A minibinder against a Chryseobacterium cyclic nucleotide-binding domain-containing protein

A tryptophan, the first of an adjacent pair in a loop, is the landmark of this site on the cyclic nucleotide-binding domain-containing protein from Chryseobacterium. The site also takes in neighbouring strands and helices, and the binder meets it with three helices of its own. All structures and binding effects here are computed predictions, not measurements.

Target sequence: METLIKSILQHVPLSPEEIAACKSFWTEKILEKGDFLLRNGEVCRYDSYIISGVVKAFCINEENGNEEILFLAIDHWWATDIASFSKQKPSIYNIQAVEKTKLLQISHQSFQKMLREKLIWFNRIYFFS

Starting binder: MTAKEEFEKTYKKAQKNVKEGRKELKKYSNIDEAIKVTKTSPSLIAYHKDIEELHKILILLMQ

Each trial mutates the parent sequence, meaning the best binder so far, and is compared with it.

Engineered into the parent sequence, the E52L mutation is predicted to loosen binding. Glu52, on helix 3, only grazes target Ser7 and Trp78, and leucine grazes Trp78 alone. Binder His55 also stops packing on target Asp47, but these small shifts hardly explain the result.

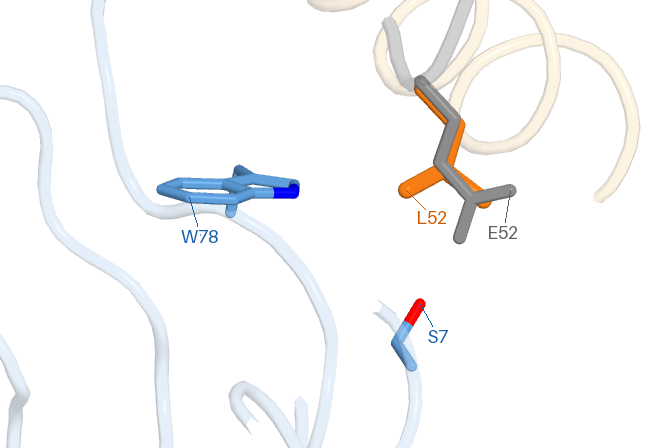
E52L beside target Ser7 and Trp78, with the old side chain gray, the new one orange and target residues blue. In every panel, a dashed line is a polar contact in that particular model; the text counts only contacts that most of the models share.

With L58T in place, the target is engaged about as well as by the parent sequence in the model. Leu58, on helix 3, packs against target Phe85, Ser86 and Phe111. Threonine gives up both aromatic rings but hydrogen bonds to Ser86, while binder Phe7 gains packing and binder Tyr11 loses some. The exchanges may cancel, and Leu58 stays.

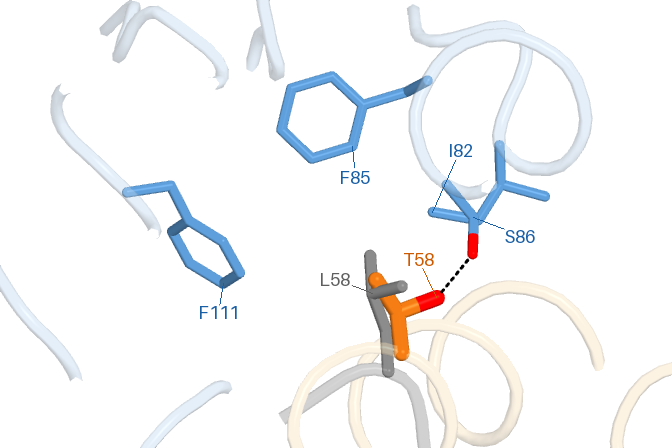
L58T with target Ile82, Phe85, Ser86 and Phe111.

V18G/L60P is a large predicted loss for binding. On helix 1, glycine abandons the contact of Val18 with target Phe71, and on helix 3, proline scarcely reaches target Phe127, where Leu60 packed. Binder Arg22 also loses its salt bridge, and binder Leu25 its packing. Both new residues tend to destabilize helices, so either could be responsible.

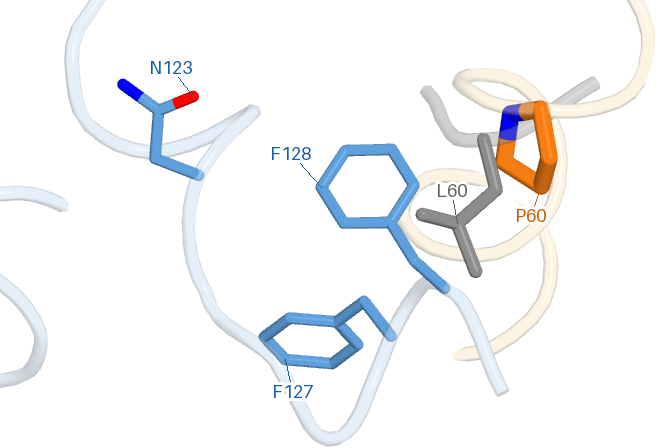
L60P with target Asn123, Phe127 and Phe128.

The binder is next changed by L25Y/Q63E, and predicted binding is impaired. Leu25, on helix 1, rests on target Phe71; tyrosine adds target Ile69 and Leu72, including a hydrogen bond to the Leu72 backbone. At the C-terminus, glutamate loses the hydrogen bond from Gln63 to target Asn123. The extra contacts bring no net benefit, though the two effects cannot be separated.

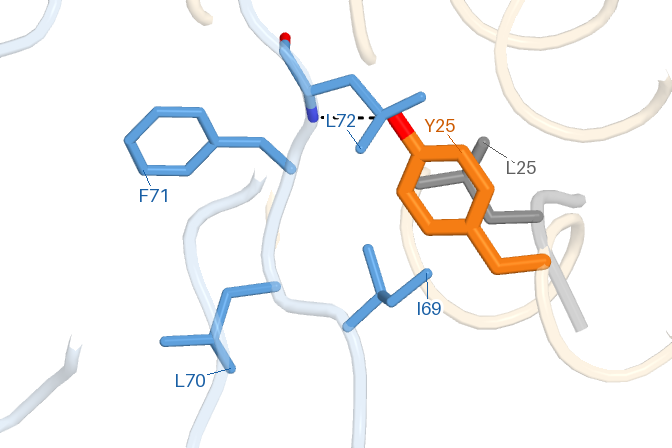
L25Y with target Ile69, Leu70, Phe71 and Leu72.

In this model, I35D appears to leave the binder far worse at binding. Ile35, on helix 2, packs on target Val54, and with aspartate no reliable bound arrangement emerges. Putting a carboxylate against a hydrophobic strand residue probably costs too much in desolvation.

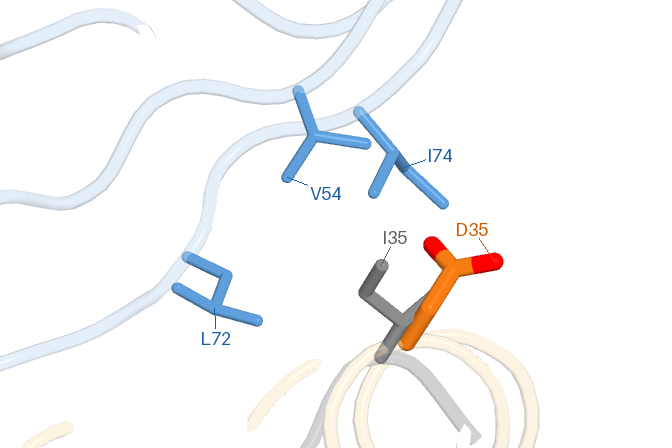
I35D with target Val54, Leu72 and Ile74.

The H48K binder is predicted to bind more strongly than the parent sequence. Histidine and lysine at this helix 3 position both lie against the landmark tryptophan, target Trp77. Binder Tyr47 now reaches that ring too, and binder Thr38 shifts from target Leu72 to Ile74. Lysine's flexible chain and positive charge suit an indole face, which may let its neighbours settle better. H48K is carried forward.

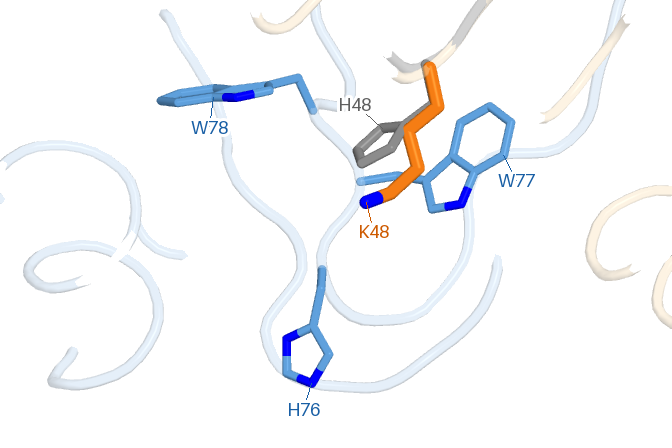
H48K with target His76, Trp77 and Trp78.

Introduced together, A34M/Y47F tighten predicted binding. Ala34, on helix 2, touches target Leu72, and the longer methionine extends to Ile69 as well. On helix 3, Phe47 keeps the tyrosine's contacts with target Phe71 and Trp77. Fuller hydrophobic coverage is a plausible reason, although this trial alone cannot assign the credit. Both mutations join the parent sequence.

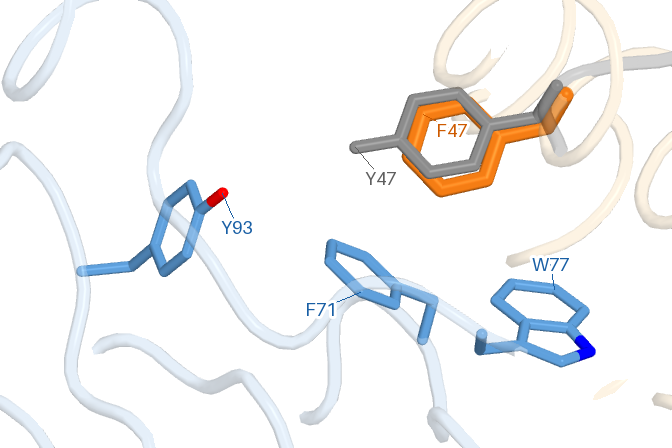
Y47F with target Phe71, Trp77 and Tyr93.

With R22S/I51M in place, the model has the target engaged about as well as before. On helix 1, serine loses the salt bridge from Arg22 to target Glu68 but still touches Leu70. On helix 3, methionine trades the contact of Ile51 with target Trp78 for one with Ile82. Either the salt bridge is worth little or repacking offsets it, and neither mutation is kept.

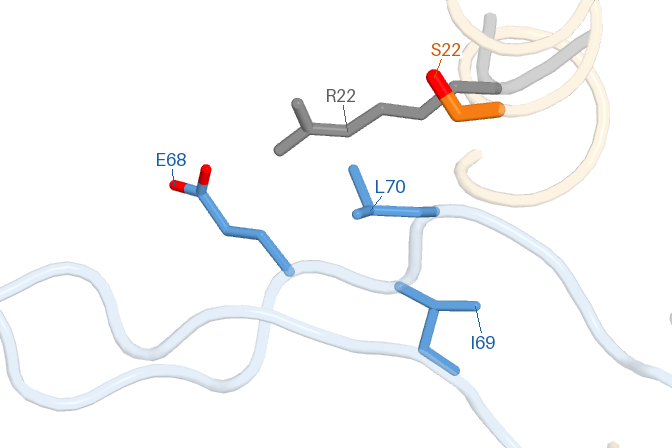
R22S with target Glu68, Ile69 and Leu70.

L25P/L54K is a severe loss for predicted binding. Leu25 and Leu54 pack on target Phe71 and Ile82 respectively, and the variant cannot be placed with confidence. A proline within helix 1, or a charge on the hydrophobic face of helix 3, could each account for that.

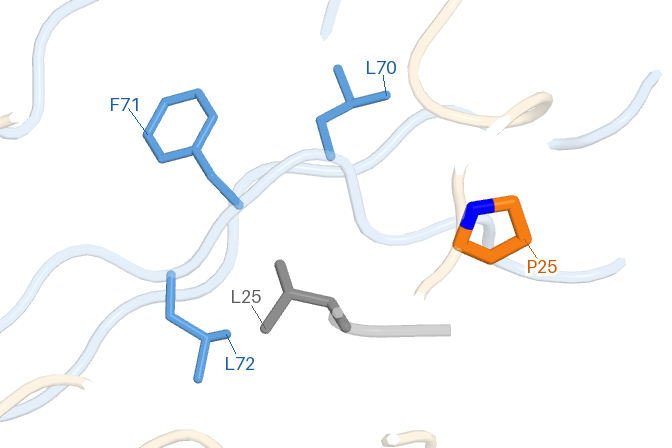
L25P, with the variant laid onto the earlier design's pose, beside target Leu70, Phe71 and Leu72.

Changing the binder by A3D has no net computed effect. Neither alanine nor aspartate at the start of helix 1 makes a lasting target contact, so the charge presumably sits in solvent. The parent sequence stands.

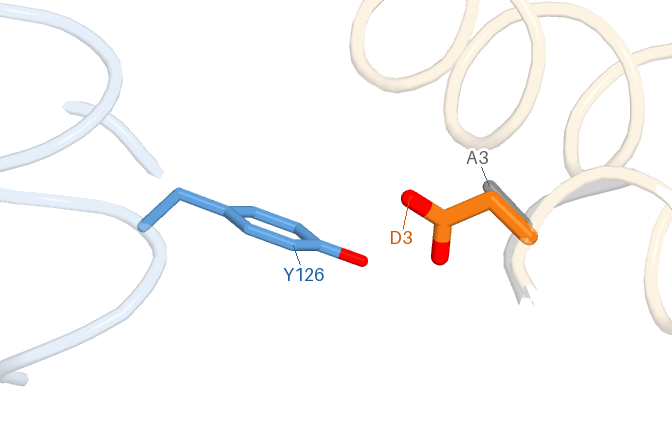
A3D with target Tyr126.

In the model, R22Y appears to leave binding no better or worse. Tyrosine replaces the salt bridge to target Glu68 with a hydrogen bond, and packs on target Ile69 instead of Leu70. As the serine variant suggested, this position does not seem to need a charge. Arg22 remains.

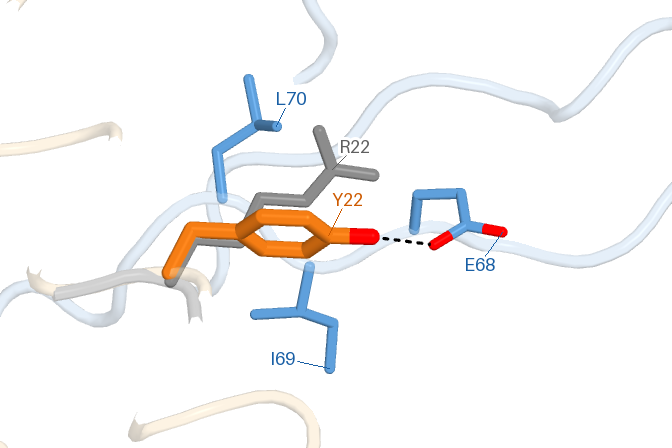
R22Y with target Glu68, Ile69 and Leu70.

The V18T/L25M binder is expected to bind more weakly than the parent sequence. Val18 and Leu25 both pack on target Phe71, whereas threonine and methionine merely brush it and its neighbours. One adds polarity and the other flexibility, and together they probably loosen the hold of helix 1 on this ring.

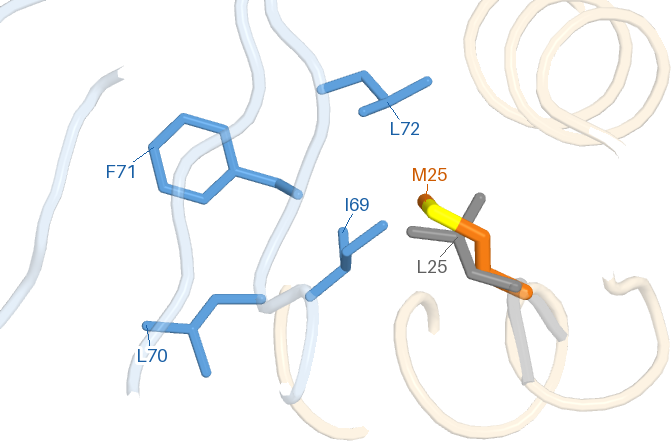
L25M with target Ile69, Leu70, Phe71 and Leu72.

Built into the parent sequence, M1Y/E53V loosens predicted binding. Neither the N-terminal residue nor position 53, on helix 3, holds a steady target contact before or after, so the contacts offer no explanation. Valine's poor helix propensity is one possibility.

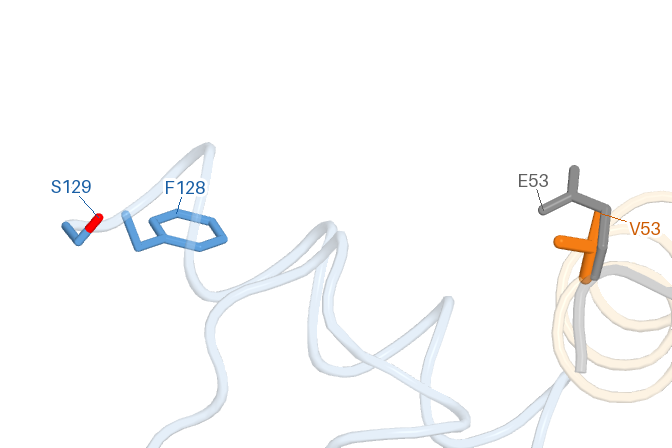
E53V with target Phe128 and Ser129.

With R22K in place, the target is engaged as well as by the parent sequence, according to the model. Lysine reproduces both the salt bridge to target Glu68 and the packing on Leu70, as one might expect of another long, basic side chain. It is not adopted.

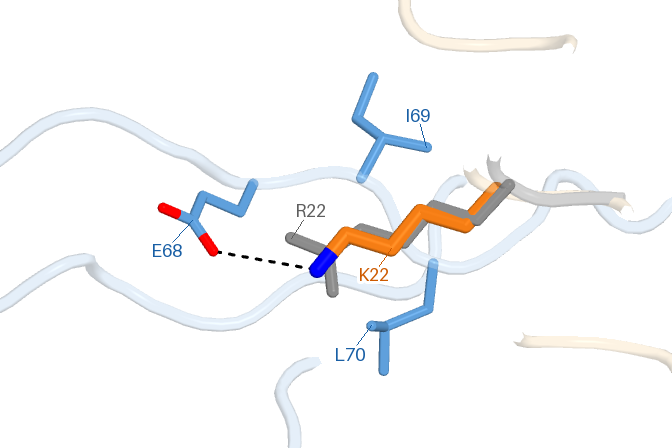
R22K with target Glu68, Ile69 and Leu70.

L25K is a large predicted loss for binding. Lysine hydrogen bonds to the backbone of target Leu70 but gives up leucine's packing on Phe71. Since this mutation comes alone, it is good evidence that a polar contact here is a poor substitute for hydrophobic fit.

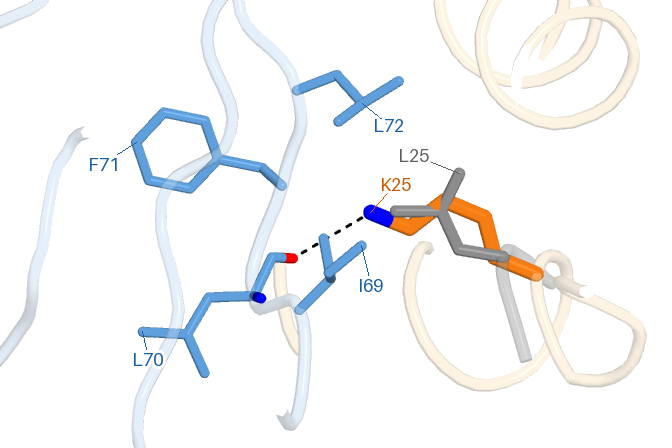
L25K with target Ile69, Leu70, Phe71 and Leu72.

The binder is changed by I35F/T38D, and what follows is a major impairment of computed binding. On helix 2, Ile35 sits on target Val54, and Thr38 on target Ile74 and Trp77; the variant has no convincing placement. Phenylalanine may be too bulky, or aspartate too costly to bury, or both.

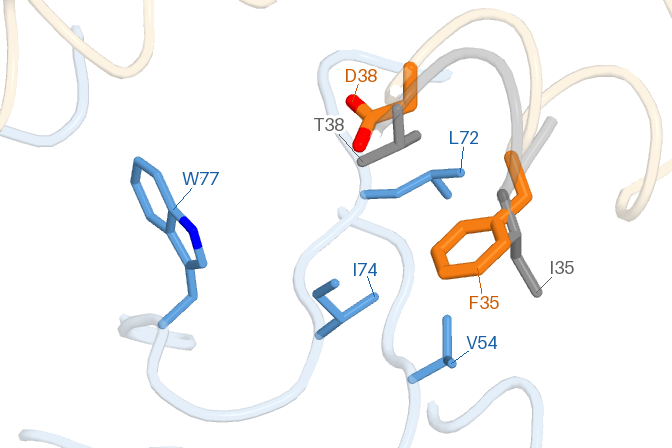
I35F/T38D with target Val54, Leu72, Ile74 and Trp77.

In this model, L25Y/Q63F appears to leave the binder worse at binding. Tyr25 again keeps target Phe71, adds Ile69 and hydrogen bonds to the Leu72 backbone. Phe63 packs on target Leu119, which Gln63 only skims in the current parent sequence. The contact gains do not explain the decline, but two weaker variants sharing L25Y cast suspicion on the tyrosine.

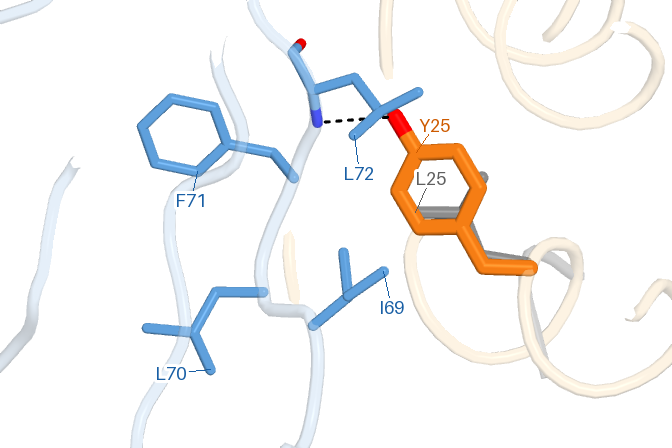
L25Y with target Ile69, Leu70, Phe71 and Leu72.

The L54D/M62E binder is predicted to bind far more weakly than the parent sequence. Leu54 packs on target Ile82, and Met62, near the end of helix 3, on target His108, Phe111 and Gln112. Both acidic replacements make only glancing contact, probably because carboxylates fare badly on this largely nonpolar surface. Their individual shares are unresolved.

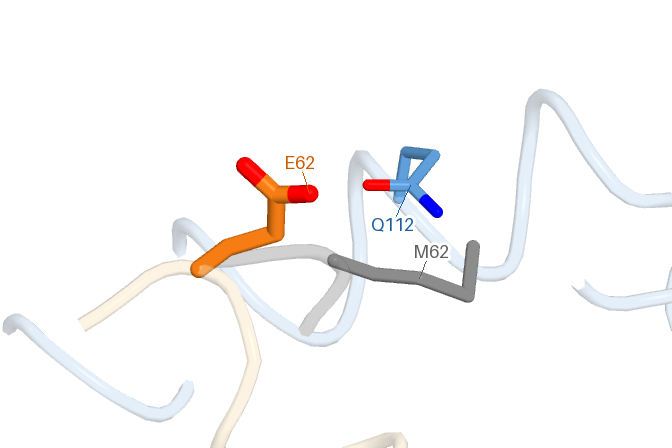
M62E, with the old binder laid onto the new pose, beside target Gln112.

Engineered into the parent sequence, R22K/F47Y preserves predicted binding. Lys22 keeps target Glu68 and Leu70, and Tyr47 packs on target Phe71 and Trp77 just as phenylalanine does. Because R22K alone is neutral, the hydroxyl at position 47 seems to matter little, which points to A34M as the likelier source of the earlier paired gain. Neither mutation is kept.

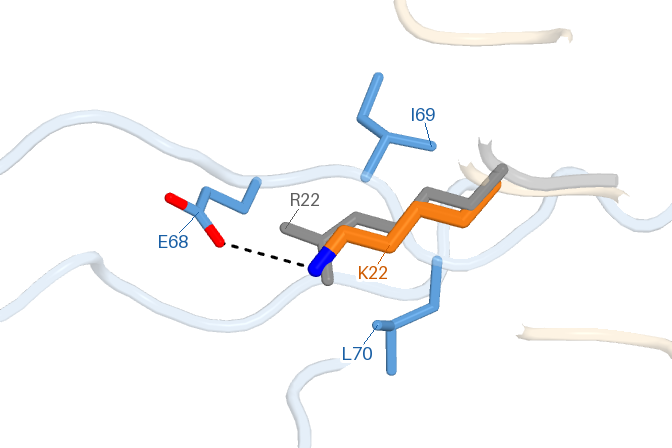
R22K with target Glu68, Ile69 and Leu70.

The best design overall carries A34M/Y47F/H48K. It is predicted to bind far better than the starting binder, with a confidently modelled interface.

Final binder: MTAKEEFEKTYKKAQKNVKEGRKELKKYSNIDEMIKVTKTSPSLIAFKKDIEELHKILILLMQ

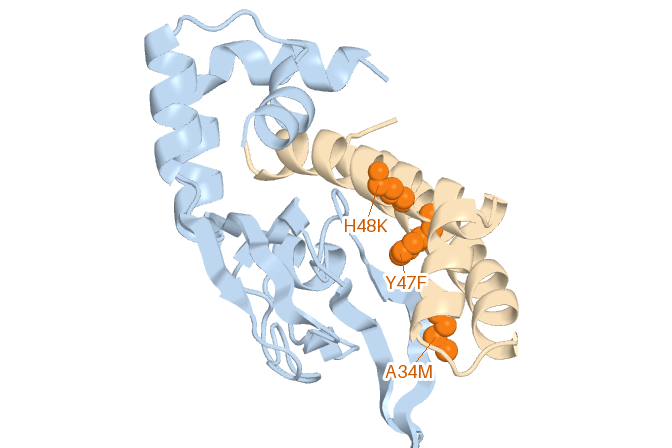
The final complex, with the target pale blue, the binder pale orange and side chains that differ from the start as orange spheres.

The predictions favor a well-fitted hydrophobic face against this target. Around target Phe71, that means binder Val18 and Leu25, with either phenylalanine or tyrosine at 47. Binder Ile35 suits target Val54, and methionine at 34 appears useful over target Ile69 and Leu72. At target Trp77, lysine is preferred to histidine at binder position 48, with Thr38 alongside. Further along helix 3, the favored design keeps Leu54 on target Ile82 and Met62 on target Phe111, though the evidence for these two, as for Val18 and Thr38, comes from paired mutations.

There is latitude at binder positions 3 and 22, and threonine is tolerated at 58. The predictions argue most clearly against charge at 25 and 35 and, from paired changes, against charge at 38, 54 and 62 and glycine or proline within the helices. They also caution against assuming that extra contacts help, or that residues with little contact, such as binder Glu52, are free to change.